How does a small helical protein grip a sheet whose exposed face mixes tyrosine rings, small side chains and charged groups? It has to cover the greasy patches without leaving polar atoms buried and unpaired. That is the problem posed by this site on a DUF5655 domain-containing protein from Desulfobacterales.

The target: MPLYEYIDQFQKALERLLDFGLTESFDFKQEIRPGKQAAINAEVFLINETILYIRAYITAKYKISLLSYAFQYQNKNGKLIFRYDNATHKPPLGFKEHKHLGNGEIIEASSPEPKHLIDEIIESFC

The starting binder, 63 residues long: NPEELMKEVSDEIKWYIRQALSGNPLSDFFEGKAEEKAEEEGISPEVLKKAYEILRREREALQ

Folding the sequences together gives this model.
């Protein structure tokens, strides 16, 4: 998949929140960089007083891969609902990609496809 | 020389620094990513600190 198609797919997935009327504000920025790299910054404030923060640094040198990412969903007072990220932990987790749960647990999880991330958030409204 | 120093620092590290300086809940996460990547690329802590100072000044100049 070309880099621009991946970014477009990501943006369209986030825009589902807007299209469903669930957002108070929606900010999506992308930056194409030399060497088949890109960055995505998104901040979406939702009508249920929650916030989605998206940060991703992406390479397409061989295949699309996320060099670094954090997909953080929280309430507006700062309490975490969940976060997917690939940060290094001390002590080590035994896996690189993981999900933080609101109860403090950390489980192994690959980065979700953008559509599935948004599905998870929409399901939380139900 | 700020221009020469910034040539030593990769675009990926610069992006992590910019995220760390943005003042959002992920700032500490990206501070950690900048340090991790700098170590991988052989960037000294002194060079990394100077890169932070340069990018902080650039951010302030745009405000």
């Amino acid at each position: 998949m070309p880099l621009y198609e991946y970014i477009d797919q990501f943006q369209k997935a986030l825009e589902r929140l807007l299209d469903f009327g669930l957002t108070e504000s929606f900010d999506f920025k992308q930056e194409i960089r030399p060497g088949k790299q890109a960055a995505i910054n998104a901040e979406v404030f939702l009508i249920n007083e929650t916030i989605l923060y998206i940060r991703a640094y992406i390479t397409a040198k061989y295949k699309i891969s996320l060099l670094s990412y954090a997909f953080q969903y929280q309430n507006k007072n700062g309490k975490l609902i969940f976060r997917y990220d690939n940060a290094t932990h001390k002590p080590p987790l035994g896996f690189k990609e993981h999900k933080h749960l609101g109860n403090g647990e950390i489980i192994e999880a690959s980065s979700p496809e953008p559509k599935h991330l948004i599905d998870e958030i929409i399901e939380s409204f139900c | 020389n700020p221009e020469e120093l910034m040539k030593e620092v990769s675009d990926e590290i610069k992006w992590y620094i910019r995220q760390a300086l943005s003042g959002n809940p992920l700032s500490d996460f990206f501070e950690g990513k900048a340090e991790e990547k700098a170590e991988e690329e052989g960037i000294s802590p002194e060079v990394l600190k100077k890169a932070y100072e340069i990018l902080r000044r650039e951010r302030e100049a745009l405000q």

Every structure and every effect on binding here is computed, not measured. Each round makes replacements in the parent, the best binder so far, and is judged against it.

The binder's Trp15, on helix 2, lies across the target's Ala39, Arg55, Ala56 and Tyr57. Is predicted binding better after Trp15 to Phe, or not? It's worse. No reliable bound arrangement emerges, but the smaller ring probably covers too little of this patch.

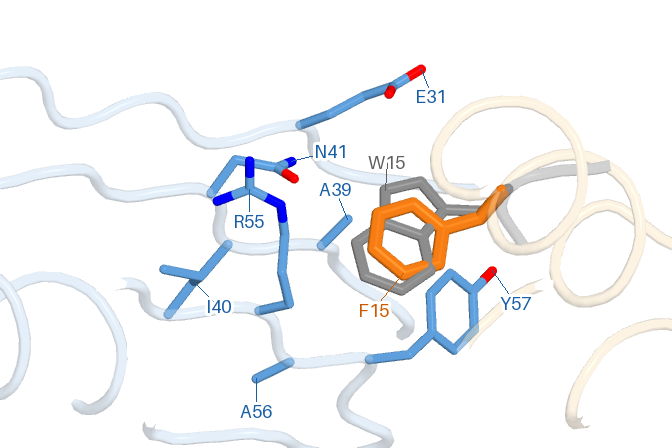
Trp15 to Phe near the target's Ala39, Arg55 and Tyr57, with the old side chain gray, the new one orange and target residues blue. Only one of the repeated predictions is pictured each time, with dashes for its possible hydrogen bonds; the text follows the consensus of the predictions, so the two can differ.

Glu12, on the same helix, rests against the target's Tyr57. Is Glu12 to Tyr an upgrade? No, a large predicted downgrade. The binder's placement becomes uncertain; perhaps a ring is too bulky here.

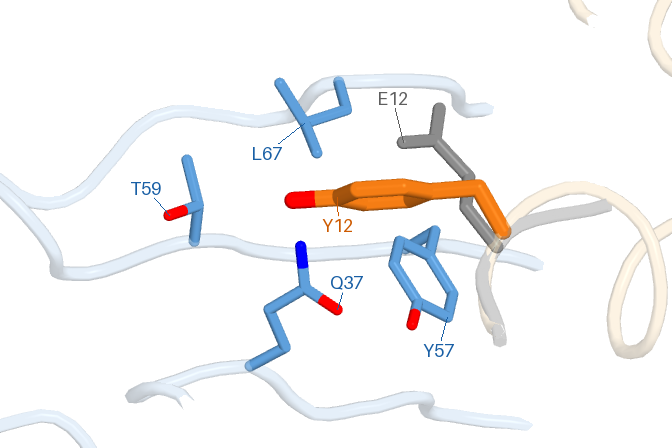
Glu12 to Tyr, overlaid on the parent's pose, near the target's Tyr57 and Leu67.

The binder's Lys33, on helix 3, touches the target's Ser68 and sits near its like-charged Lys96. If Lys33 to Pro were adopted along with Glu12 to Tyr, would the pair be worth keeping? No, predicted binding declines steeply, with no dependable pose. Proline can disrupt a helix, but Tyr12 alone already does comparable harm.

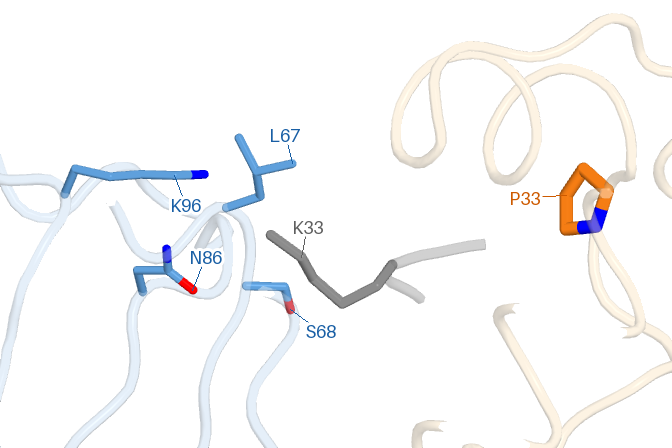
Lys33 to Pro, overlaid on the parent's pose, near the target's Ser68 and Lys96.

Asp11, on helix 2, leans against the target's Arg33. Does Asp11 to Ser raise predicted binding? It doesn't; it lowers it. The docking is uncertain, though losing a negative charge beside arginine is a plausible cause.

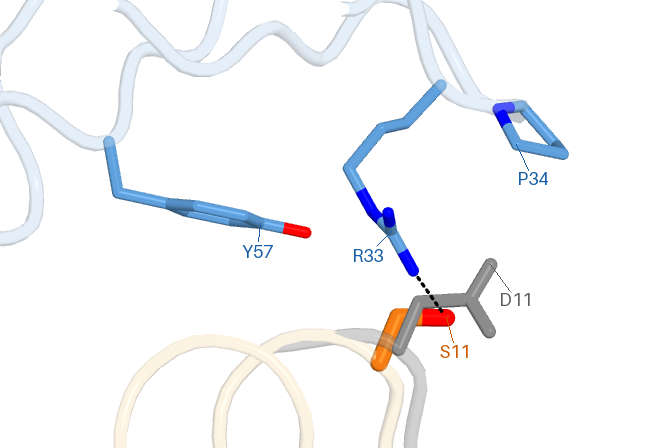
Asp11 to Ser beside the target's Arg33, Pro34 and Tyr57.

Leu26, in the binder's loop, meets the target's Arg55, Ala70 and Gln72. Glu36, on helix 3, hydrogen-bonds to the target's Thr88 and forms a salt bridge with its Lys96. Is binding better after Leu26 to Gln with Glu36 to Phe? No, it is modelled as worse, and no pose can be trusted. Losing either the greasy contact or the charge pair could be responsible.

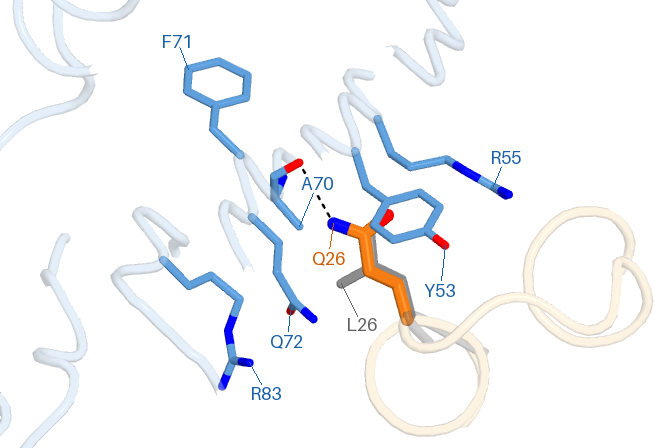
Leu26 to Gln among the target's Arg55, Ala70 and Gln72.

Leu5, on helix 1, has no lasting contact with the target. Is Leu5 to Glu an upgrade? No, more of a predicted sidegrade, so the parent stays. Glu5 also stays clear of the target, which probably explains the indifference, although the binder's Glu36 loses its salt bridge.

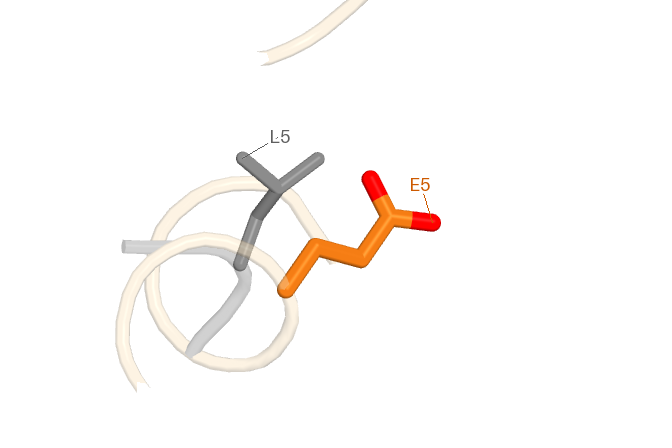
Leu5 to Glu, with no target residue close enough to draw.

The binder's Glu12 and Trp15 both touch the target's Tyr57. Would Glu12 to Trp with Trp15 to Tyr be worth keeping? No, predicted binding falls sharply. The complex is poorly defined, and the pair may repeat two earlier difficulties: bulk at 12 and a smaller ring at 15.

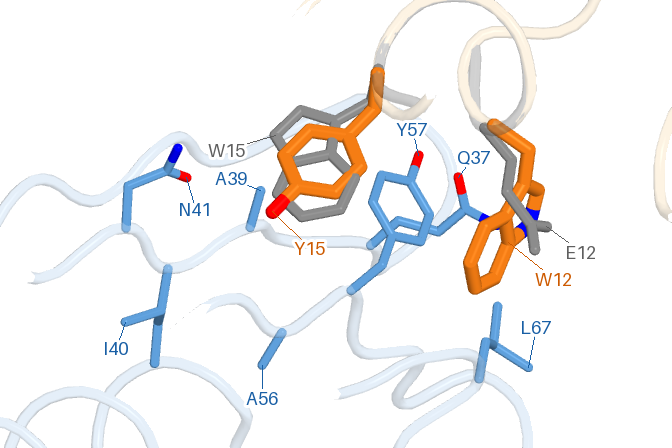
Glu12 to Trp and Trp15 to Tyr, overlaid on the parent's pose, near the target's Ala39, Asn41 and Tyr57.

Asn24, in the binder's loop, grazes the target's Glu43 and Arg55, while Glu41, on helix 3, has no regular partner on the target. Do Asn24 to Asp and Glu41 to Tyr raise predicted binding? They do, greatly, and this becomes the parent. Asp24 forms a salt bridge with the target's Arg55, and Tyr41 stays out of contact. The binder's Glu12, Trp15 and Tyr16 gain hydrogen bonds to the target's Tyr57, Asn41 and Ser68, respectively, the first involving backbone. The charge pair is the likelier cause, but neither replacement is tested alone.

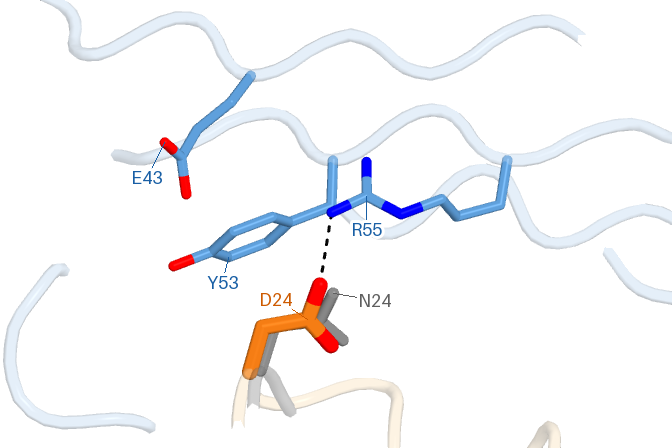
Asn24 to Asp beside the target's Glu43, Tyr53 and Arg55.

Leu26 still sits against the target's Arg55, Ala70 and Gln72. Is predicted binding better after Leu26 to Phe, or not? It's much worse. The ring keeps those neighbours and adds the target's Tyr53, yet the binder's Trp15 and Lys33 lose hydrogen bonds to the target's Asn41 and Ser68. The extra bulk may unseat the helices on either side.

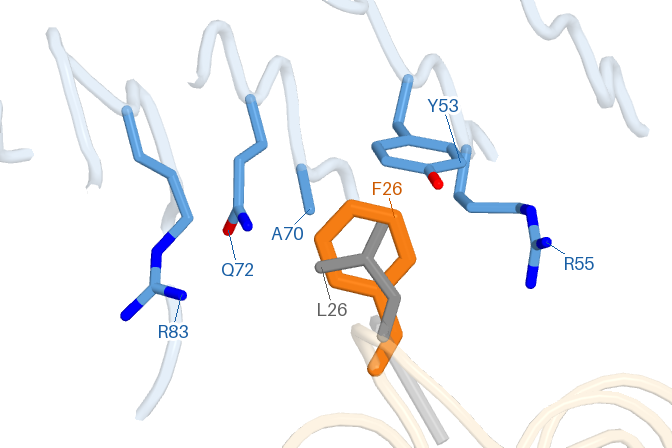
Leu26 to Phe among the target's Tyr53, Arg55, Ala70 and Gln72.

Tyr16, on helix 2, contacts the target's Tyr57 and hydrogen-bonds to its Ser68. Is Tyr16 to Leu an upgrade? Yes, a predicted upgrade, and the new parent. Leu16 only brushes Ser68, which now hydrogen-bonds to the binder's Glu12 instead of its Lys33. The binder's Leu26 trades the target's Arg55 for Tyr53, and its Phe30 reaches the target's Ala70. A compact, nonpolar side chain may let its neighbours settle better.

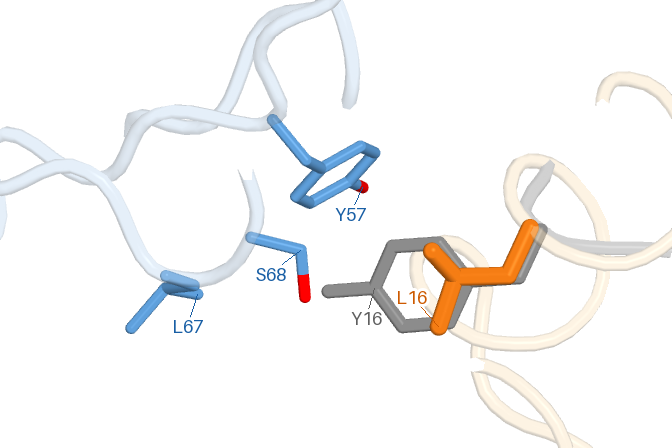
Tyr16 to Leu near the target's Tyr57, Leu67 and Ser68.

Besides bonding to the target's Ser68, Glu12 now touches its Tyr57 and Leu67. Phe29, on helix 3, covers the target's Ala70, Asp85 and Ala87. Would Glu12 to Met with Phe29 to Met be worth adopting? No, predicted binding drops heavily, leaving no convincing pose. Methionine offers neither a carboxylate nor a flat ring, and either loss could matter.

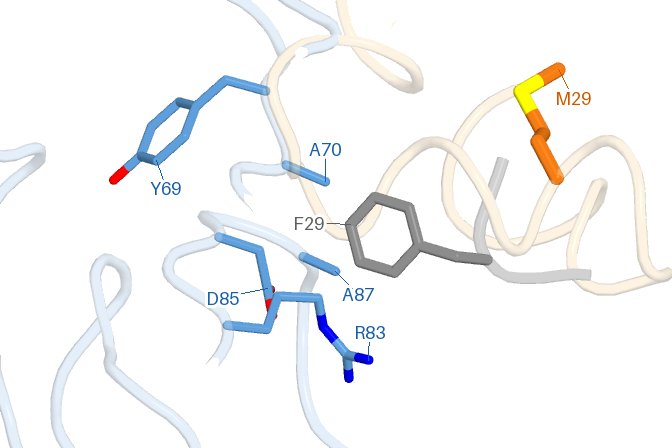
Phe29 to Met, overlaid on the parent's pose, near the target's Ala70, Asp85 and Ala87.

The binder's Asp11 and Glu36 form salt bridges with the target's Arg33 and Lys96. Do Asp11 to Ser and Glu36 to Gln raise predicted binding? They don't; they lower it. Gln36 keeps the hydrogen bonds to the target's Thr88, but both bridges vanish, and the binder's Arg18 ends up near the target's like-charged Arg33. Lost charge pairing seems likely, though Ser11 alone was already unfavourable.

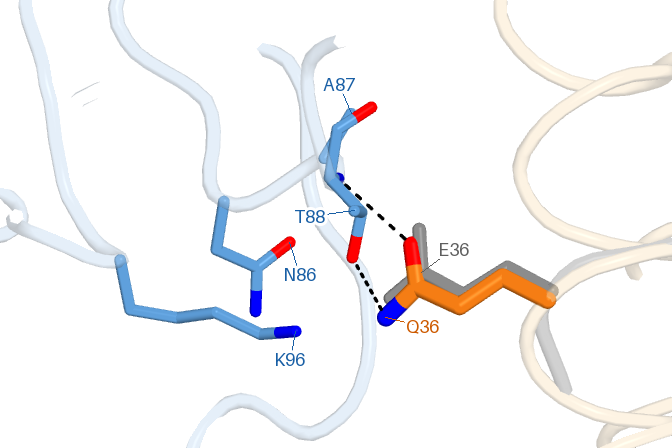
Glu36 to Gln beside the target's Thr88 and Lys96.

Gln19, on helix 2, hydrogen-bonds to the target's Asn41 and Arg55. The binder's Lys33 now bonds to the target's Asn86 and touches its Ser68 and Ala87. Is binding better after Gln19 to Glu with Lys33 to Arg? No, it is predicted to be worse. Glu19 keeps Asn41 and forms a salt bridge with Arg55, while the binder's new arginine leaves Asn86 for the backbone of the target's Thr88. The binder's Asp24 nears the target's Glu43, and its Leu26 and Phe30 lose the target's Ala70. These costs may outweigh the added bridge.

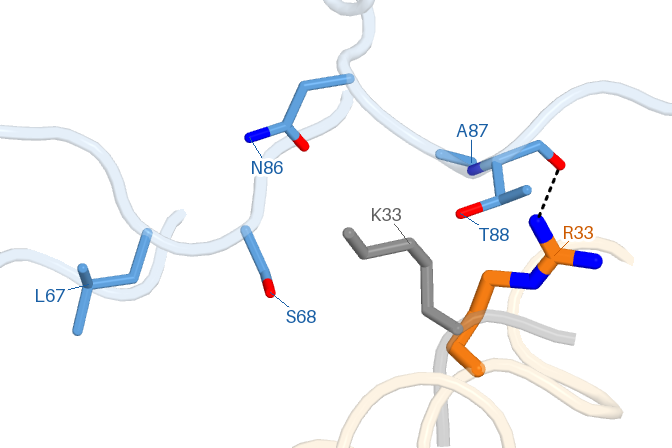
The binder's Lys33 to Arg near the target's Asn86, Ala87 and Thr88.

Trp15 covers its patch and bonds to the target's Asn41, while Asp24 pairs with the target's Arg55. Is Trp15 to Phe with Asp24 to Thr an upgrade? No, a severe predicted downgrade, with no settled placement. Phenylalanine cannot donate that hydrogen bond and threonine has no charge, so both may contribute.

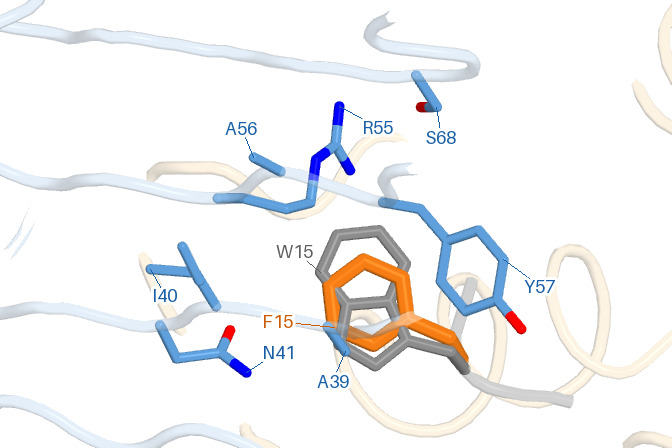
Trp15 to Phe near the target's Asn41, Arg55 and Tyr57.

Glu12 bonds to the target's Ser68, and Lys37, on helix 3, to the backbone of the target's Leu67. Would Glu12 to Lys with Lys37 to Leu be worth keeping? No, predicted binding declines greatly. The pose is unresolved, but lysine cannot accept Ser68's hydrogen bond and leucine's side chain cannot donate one.

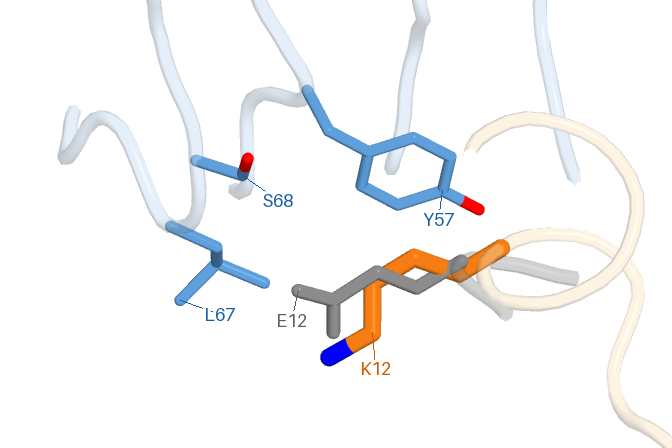
Glu12 to Lys near the target's Tyr57, Leu67 and Ser68.

On helix 2, Leu16 skims the target's Ser68 and Ser22 hydrogen-bonds to its Arg55. Do Leu16 to Lys and Ser22 to Ala raise predicted binding? They don't; they lower it substantially. Lys16 bonds to Ser68, Ala22 loses contact, and the binder shifts, drawing its Leu26 and Phe29 off the target's Ala70. A charge at 16 or the missing hydroxyl at 22 could be responsible.

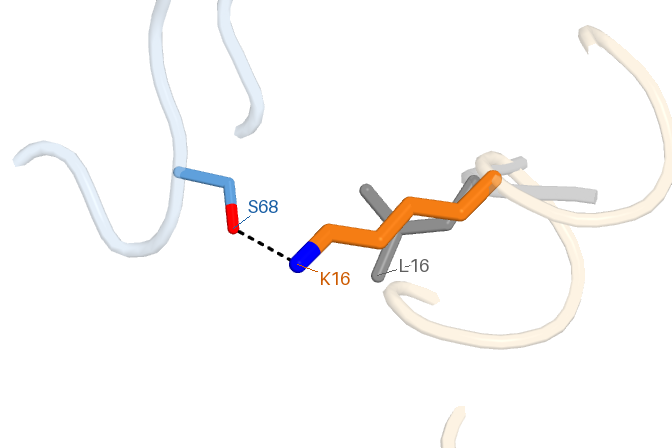
Leu16 to Lys beside the target's Ser68.

Gln19 links the target's Asn41 and Arg55, and Lys37 holds the backbone of its Leu67. Is predicted binding better after Gln19 to Ala with Lys37 to Leu, or not? It's worse. Ala19 loses touch, Leu37 only glances off the target's Ser68, and Trp15 loses its bond to the target's Asn41. Stripping out these polar links is the probable cost.

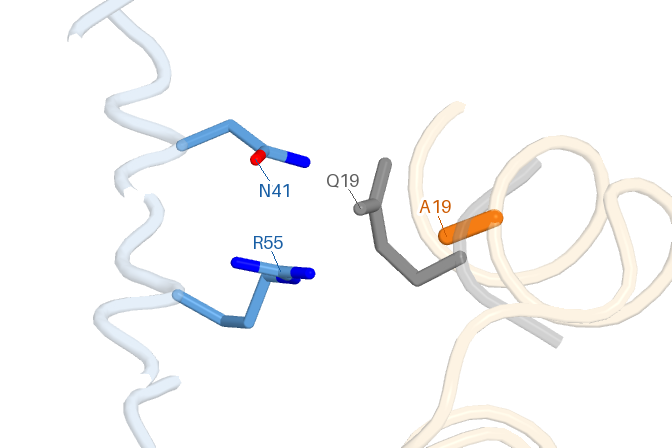
Gln19 to Ala near the target's Asn41 and Arg55.

Gln19 again starts out bonded to the target's Asn41 and Arg55, while Lys49, on helix 4, makes no consistent target contact. Is Gln19 to Asn with Lys49 to Glu an upgrade? Yes, a predicted upgrade, and both are kept. Asn19 bonds only to Asn41, and Glu49 stays off the interface. The binder's Trp15 now also presses against Asn41, though its Leu26 and Phe30 lose the target's Ala70. The shorter amide may fit better, but the contacts don't clearly explain the gain, and Glu49 may contribute.

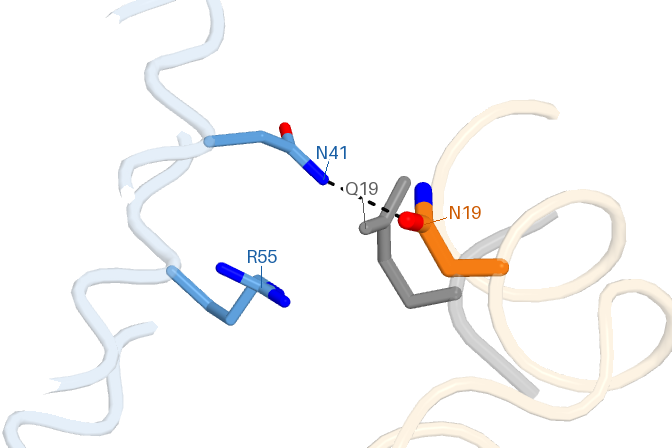
Gln19 to Asn near the target's Asn41 and Arg55.

This design is the best overall, predicted to bind far better than the start, with a confidently modelled interface. It carries Tyr16 to Leu, Gln19 to Asn, Asn24 to Asp, Glu41 to Tyr and Lys49 to Glu.

Its sequence: NPEELMKEVSDEIKWLIRNALSGDPLSDFFEGKAEEKAEEYGISPEVLEKAYEILRREREALQ

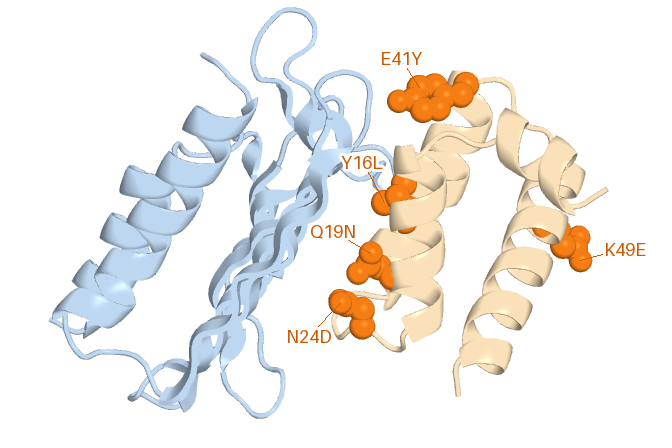
The final complex, target pale blue and binder pale orange, with side chains that differ from the start as orange spheres.

So what does this target want? The predictions favor tryptophan at binder position 15, spanning the target's Ala39, Asn41, Arg55 and Tyr57. They favor acids at 11, 24 and 36, facing the target's Arg33, Arg55 and Lys96, and glutamate at 12 beside its Ser68. Leucine suits 16 and 26. On evidence from paired replacements only, they also favor a short amide at 19, serine at 22, phenylalanine at 29 and lysines at 33 and 37.

They argue against large rings at 12, 16 or 26, a smaller ring at 15, and neutralizing those acids. An extra contact is no guarantee of better predicted binding, especially when contacts elsewhere are lost with it.